# Reading a nanobody interface through its substitutions

The target, a relaxase/mobilization nuclease family protein from Cyanophyceae: MIGKIKKGKSFAGLTKYILEKEEAELLCTNLAGETPQDFYRQLAATCQLNPRVESPVSHISLSFAPGERPYQQQLQEIVEGTLLGMGFDNCLYFAATHNDRNHFHLHIAASRINIDGECVSDW

The starting binder, a 122-residue nanobody: QVQLQESGGGLVQAGGSLRLSCAAAGRKLSNFIIGWFRQAPGKEREFVGTMWFGRPFRYYADSVKGRFIISRDNAKNTVYLQMNSLKPEDTAVYYCAARDISDISSRGWDYWGQGTQVTVSS

The starting site included the target's Asn30–Gly33 loop, the helix carrying Asp38, Arg41, Gln42 and Ala45, and a greasy patch at Leu92 and Ile115 beside Asp116. The nanobody's CDR2 loop covered the helix and patch, while CDR3 reached target Thr29 and Glu80. Numbering runs sequentially along each chain, without an antibody scheme.

All structures and binding outcomes here were computed, with no affinity measurements behind them. Each candidate was built on and compared with the baseline, the best design up to that point. Substitutions always refer to the binder.

## Candidate 1: W52Y

With W52Y, binding was expected to decrease relative to the baseline. In CDR2, Trp52 had rested against target Asn90, Leu92 and Ile115. Tyrosine kept the hydrophobic partners but missed Asn90, suggesting that the broader indole covered this patch better. The starting design remained the baseline.

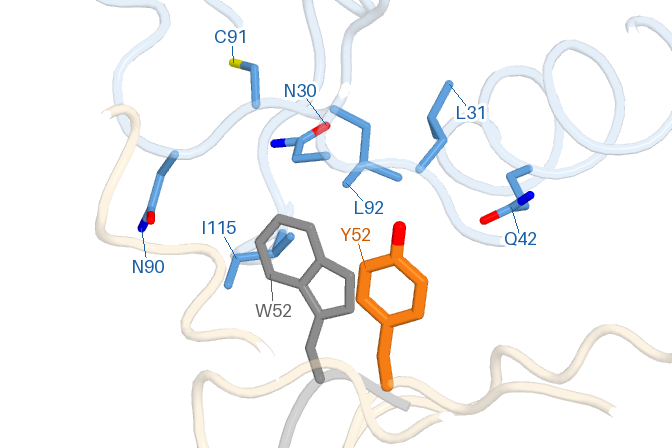
W52Y near target Asn90, Leu92 and Ile115, with the old side chain gray, the new one orange and target residues blue. These views use one predicted model apiece and draw its polar contacts as dashes; some don't hold up in repeat predictions, and the text doesn't count them.

## Candidate 2: F57Y, I104R, W109M

Once F57Y, I104R and W109M were made, the binder was predicted to grip far more tightly. In CDR2, Tyr57 kept phenylalanine's contacts with target Ala45 and Leu92, added Thr46, Leu49 and Ile115, and hydrogen-bonded to the Gln42 backbone. In CDR3, Arg104 formed a salt bridge with target Glu80, which isoleucine had merely leaned against. Met109 touched target Ala32, as tryptophan had.

The pose also shifted, bringing framework Phe37 and Arg45 onto target Glu34. Credit could not be divided among the substitutions, and all three entered the baseline.

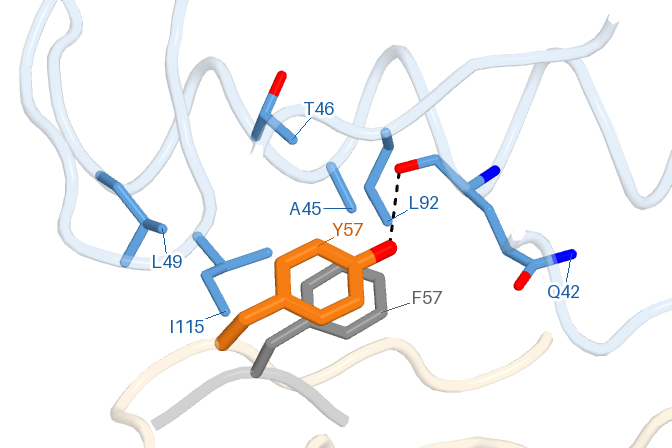
F57Y with target Gln42, Ala45, Thr46, Leu49, Leu92 and Ile115.

## Candidate 3: Y59E

Y59E was predicted to impair binding severely and was discarded. Tyr59 of CDR2 had lain along target Arg41, Gln42 and Ala45. Glutamate lost Ala45 and formed no salt bridge with Arg41, despite their opposite charges. This helix face seemed to favor a broad ring over a carboxylate.

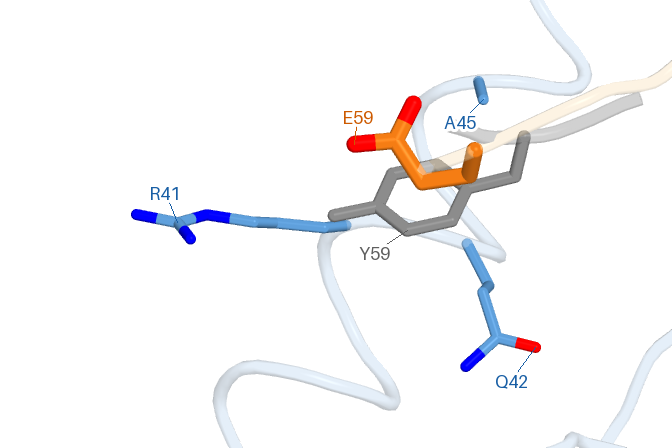
Y59E beside target Arg41, Gln42 and Ala45.

## Candidate 4: R107P

The R107P variant's predicted grip was tighter than before. In CDR3, Arg107 had contacted target Leu27, whereas proline settled against Leu26. Framework Trp112 gained target Glu34, although binder Arg99 and Ser106 lost hydrogen bonds to the target's Thr29 backbone. Proline restricts backbone motion and may have held the loop in a favorable shape. It joined the baseline.

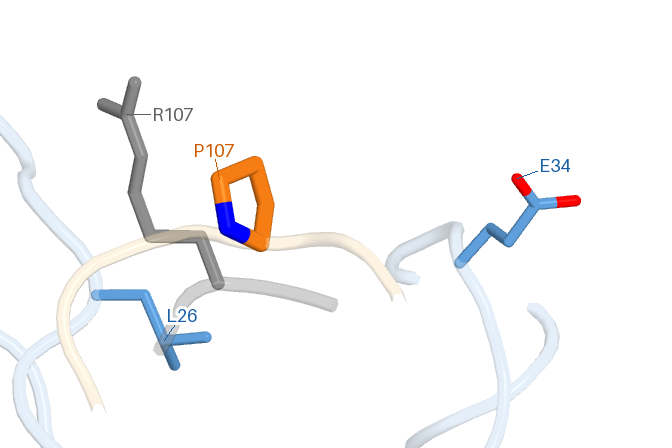
R107P with target Leu26 and Glu34, the old binder overlaid on the new pose.

## Candidate 5: W52Y, Y59H, S105G

When W52Y, Y59H and S105G were introduced, predicted binding declined sharply. Tyr52 missed target Asn30, which tryptophan had by now reached. His59 kept tyrosine's partners, and CDR3 position 105 only grazed the target as either serine or glycine. Binder Phe47 and Thr50 lost contacts with target Gly33 and Ala32, though polar contacts appeared elsewhere. W52Y had been unfavorable alone, but the contacts did not explain so large a drop. The baseline stood.

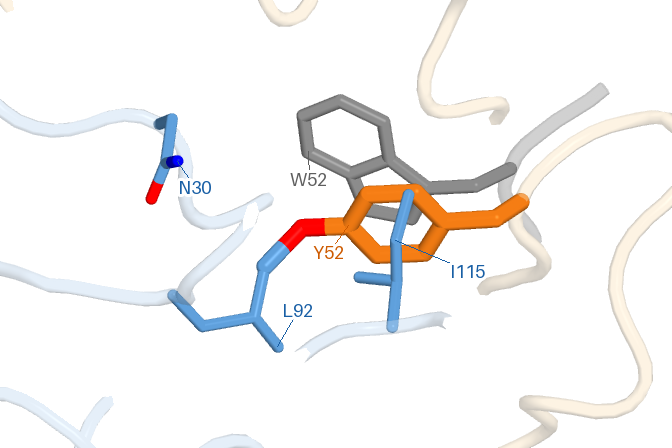
W52Y near target Asn30, Leu92 and Ile115.

## Candidate 6: R55Y, Y57I, Y59W

With R55Y, Y57I and Y59W, binding was expected to decrease greatly, and the set was dropped. The complex could not be modelled reliably, so the new contacts were unknown. Chemically, these CDR2 changes removed the charge that paired Arg55 with target Asp116, took away Tyr57's ring and hydroxyl, and enlarged the side chain facing the target helix.

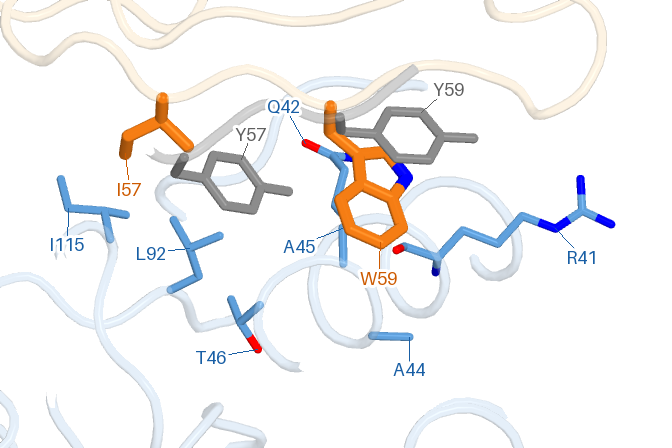
Y57I and Y59W near target Arg41, Gln42, Ala45 and Leu92, the variant overlaid on the earlier pose.

## Candidate 7: Y57I, R104F, G108L

Once Y57I, R104F and G108L were made, the modelled grip was far looser. In a shifted pose, Ile57 retained only target Leu49 and lost the Gln42 hydrogen bond. Phe104 lay against target Glu80, Leu83, Leu84 and Tyr93, whereas arginine had made only glancing contacts in this baseline. Gly108 of CDR3 had brushed target Gly33, but leucine found no stable partner. The new hydrophobic contacts apparently could not offset the losses, and nothing was kept.

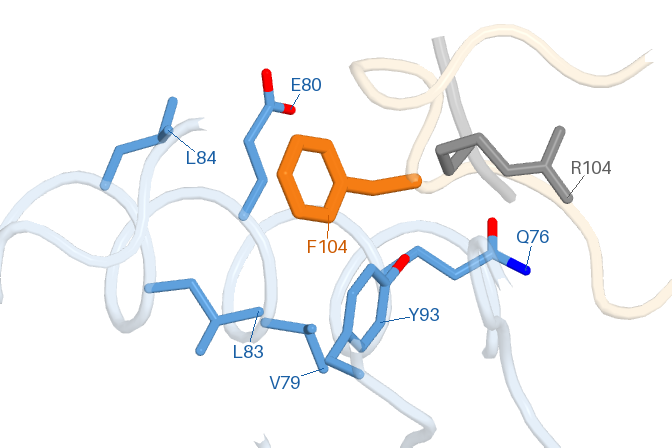
R104F with target Glu80, Leu83, Leu84 and Tyr93, the old binder overlaid on the new pose.

## Candidate 8: I33A, S105L, S106G

Together, I33A, S105L and S106G were predicted to improve binding. In CDR1, Ile33 had touched target Asn30, while alanine met Ala32 instead. Binder Ile101 gained Asn30 as Trp52 left it. Leu105 rested against target Gln72 and Gln76, giving more nonpolar surface than the barely engaged serine. Gly106 skimmed target Leu26 and Leu27, where serine had lacked a steady contact. Closer fit was a plausible cause, and the three were carried forward together.

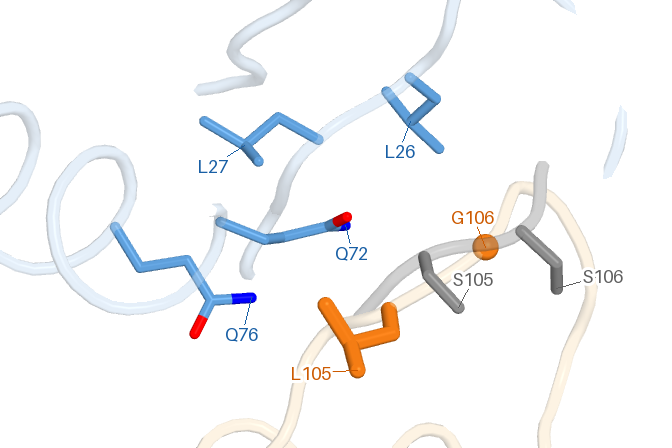
S105L and S106G near target Leu26, Leu27, Gln72 and Gln76.

## Candidate 9: R55Q, Y59S, L105I

With R55Q, Y59S and L105I, the predicted grip was much looser than before. Neutral Gln55 kept target Ile115 but lost the Asp116 salt bridge. Little Ser59 reached only target Gln42, giving up Arg41 and Ala45. The pose shifted, and Ile105 met target Glu80 in place of Gln72 and Gln76. Losing both charge pairing and ring coverage in CDR2 probably contributed. The baseline was unchanged.

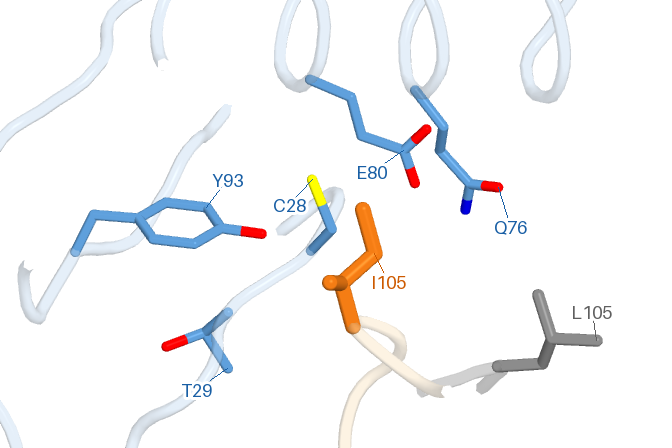
L105I near target Gln76, Glu80 and Tyr93, the old binder overlaid on the new pose.

## Candidate 10: L105F

When L105F was introduced, predicted binding held steady. Phenylalanine kept target Gln72 but lost Gln76, while binder Pro56 gained target Ile115. The position appeared to tolerate either hydrophobic side chain, and leucine stayed.

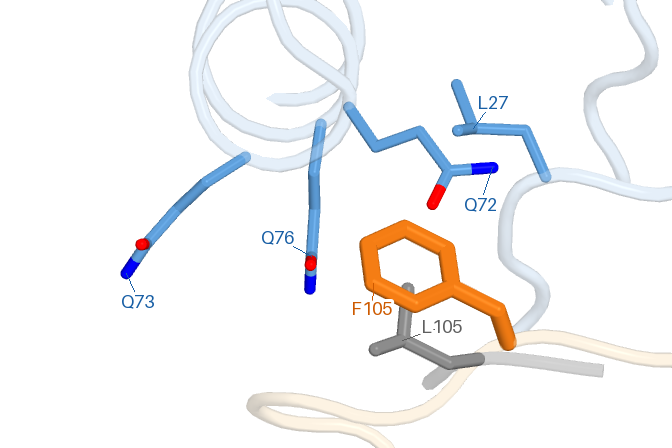
L105F near target Gln72 and Gln76.

## Candidate 11: R99N

With R99N, binding was expected to fall steeply. Arg99 of CDR3 had lain against target Thr29 and hydrogen-bonded to the backbone of Leu31 and Gly33. Asparagine hardly reached Leu31, and binder Ala33, Ile101 and Leu105 also lost contacts. Arginine's length and its guanidinium group, a good donor to backbone carbonyls, seemed to anchor this region. It was retained.

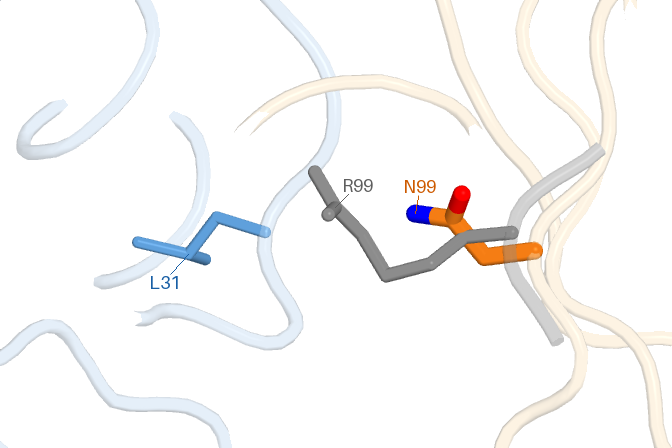
R99N beside target Leu31, the old binder overlaid on the new pose.

## Candidate 12: R99L, R104K, L105Q

Once R99L, R104K and L105Q were made, the binder was predicted to hold on more loosely. Leu99 contacted target Asn30 and Leu31, but its side chain could not replace arginine's hydrogen bonds. Lys104 lost the salt bridge to target Glu80 that arginine made in this baseline, and Gln105 merely brushed target Gln76. Given Candidate 11, position 99 was a likely contributor. The set was not adopted.

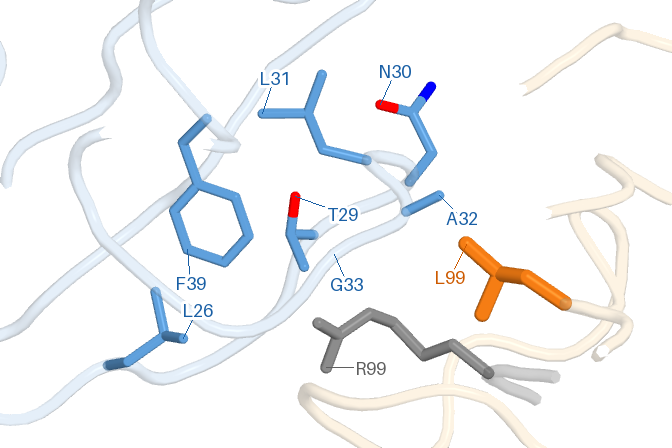
R99L with target Thr29, Asn30, Leu31 and Gly33.

## Candidate 13: T50E, R55Y, Y59R

T50E, R55Y and Y59R were predicted to impair binding greatly and were left behind. No trustworthy pose emerged. Thr50 of CDR2 had fitted against target Ala32 and Gln42, where a longer, charged residue might be hard to accommodate. Tyr55 could not form a salt bridge with target Asp116, and Arg59 risked repelling target Arg41.

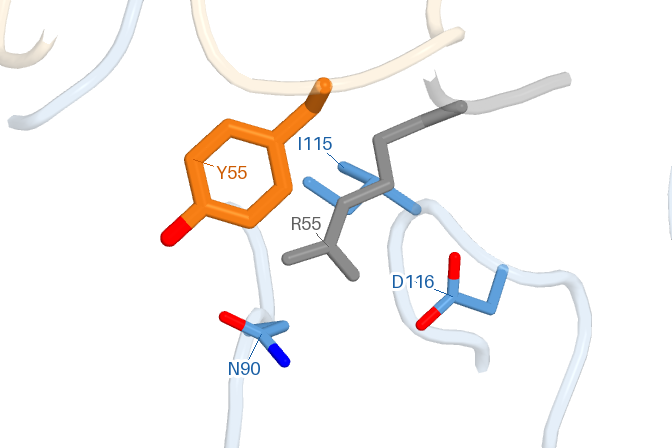
R55Y near target Asn90, Ile115 and Asp116, the variant overlaid on the earlier pose.

## Candidate 14: G35R

The G35R variant's predicted grip was far looser than before. Gly35 of CDR1 had just touched target Ala32, and with arginine the binder could not be placed with confidence. A long, charged side chain may have crowded the target loop or disturbed the nanobody itself. Glycine stayed.

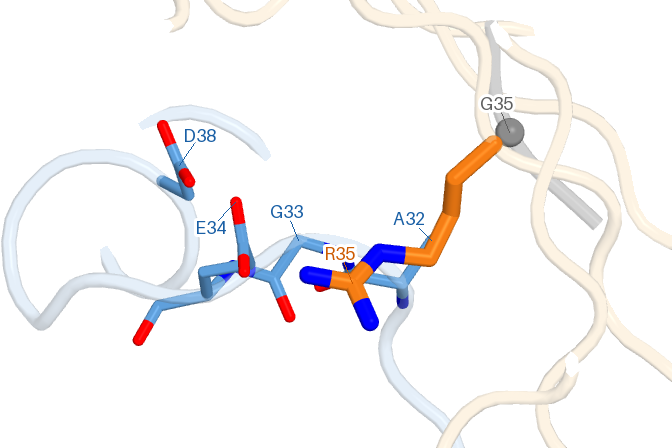
G35R near target Ala32, Gly33, Glu34 and Asp38, the variant overlaid on the earlier pose.

## Candidate 15: T50P, Y57W, Y59R

When T50P, Y57W and Y59R were introduced, modelled binding declined sharply. Pro50 kept target Gln42 but lost Ala32. Trp57 made no lasting contact, forfeiting tyrosine's packing and its hydrogen bonds to the target's Gln42 and Ile115 backbone. Arg59 sat near the like charge of target Arg41. Binder Trp52 gained target Ala45 and Thr46, apparently without compensating. None was kept.

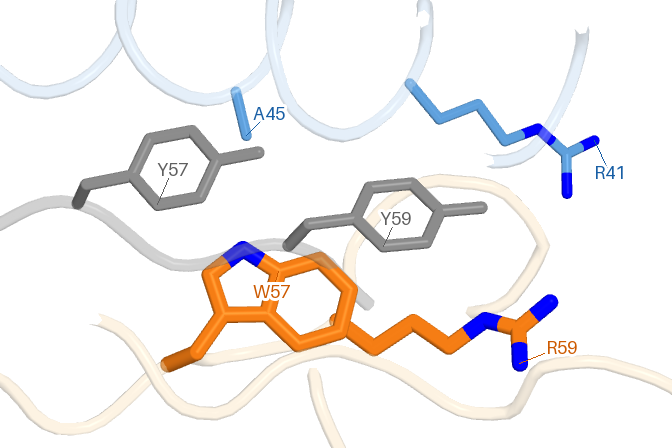
Y57W and Y59R with target Arg41 and Ala45, the old binder overlaid on the new pose.

## Candidate 16: Y57Q, R99N, R104P

With Y57Q, R99N and R104P, binding was expected to decrease greatly, and no dependable pose was found. The changes removed Tyr57's ring, Arg99's reach to the target backbone and Arg104's charge near target Glu80. R99N alone had caused a large predicted loss, so the others' share was unclear. The baseline stood.

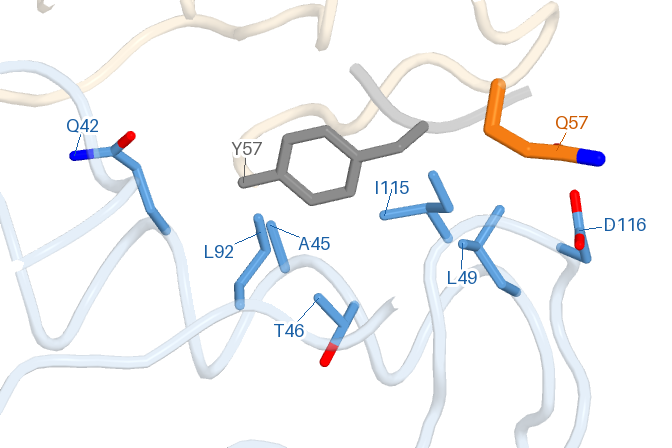
Y57Q near target Gln42, Ala45, Thr46, Leu49, Leu92 and Ile115.

## Candidate 17: I34L

Once I34L was made, the predicted grip was about as tight as the baseline's. Both side chains at this CDR1 position only grazed target Ala32, so swapping one hydrophobic isomer for another probably mattered little. Isoleucine remained.

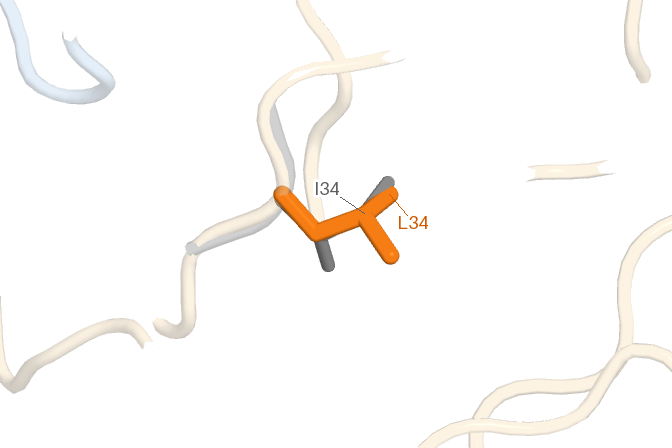
I34L, with no target residue close enough to be drawn.

## Candidate 18: R104K

R104K made little difference to predicted binding. Lysine lost the salt bridge with target Glu80 and only skimmed target Leu26, Leu27, Cys28 and Gln76. That bridge therefore seemed dispensable, at least with a positive charge retained, which also pointed to the other substitutions in Candidate 12. Arginine stayed.

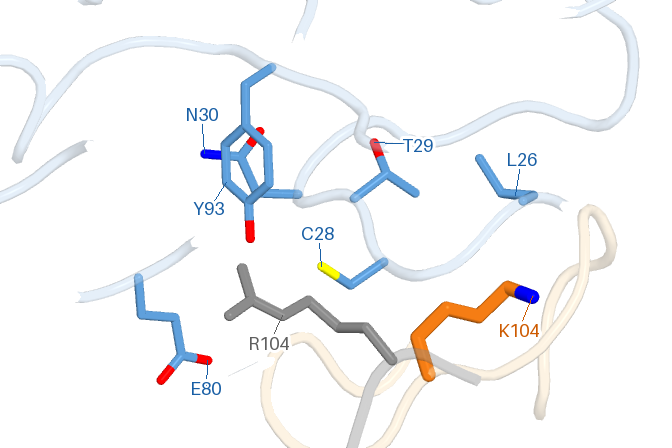
R104K near target Leu26, Cys28, Glu80 and Tyr93.

## The resulting design

Candidate 8 was the best overall, with a confidently modelled interface and far stronger predicted binding than the start. It carried I33A, F57Y, I104R, S105L, S106G, R107P and W109M.

Its sequence: QVQLQESGGGLVQAGGSLRLSCAAAGRKLSNFAIGWFRQAPGKEREFVGTMWFGRPYRYYADSVKGRFIISRDNAKNTVYLQMNSLKPEDTAVYYCAARDISDRLGPGMDYWGQGTQVTVSS

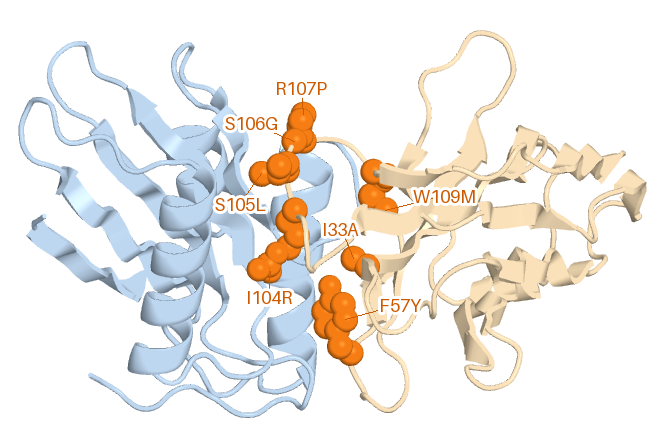
The final complex, with the target pale blue, the binder pale orange and side chains that differ from the start as orange spheres.

## What this target wants from a binder

The predictions favored an aromatic CDR2 surface: Trp52 over target Leu92 and Ile115, Tyr59 along the Arg41–Ala45 helix face, and Tyr57 bridging helix and patch while hydrogen-bonding to the backbone. Binder Arg55 complemented target Asp116. The evidence for positions 55 and 57 came only from combined substitutions.

At the target's Thr29–Gly33 stretch, they favored the long hydrogen-bond donor Arg99, with small binder residues Ala33, Gly35 and Thr50 around target Ala32. Framework Phe37, Arg45, Phe47 and Trp112 extended the interface over target Gly33, Glu34 and Asp38. Elsewhere in CDR3, proline was preferred at 107, while 104 accepted arginine or lysine and 105 leucine or phenylalanine.

The changes to avoid, on these predictions, were shrinking Trp52, replacing Tyr57, putting either charge at 59, removing the arginine at 55 or 99, and adding a long, charged side chain at 35.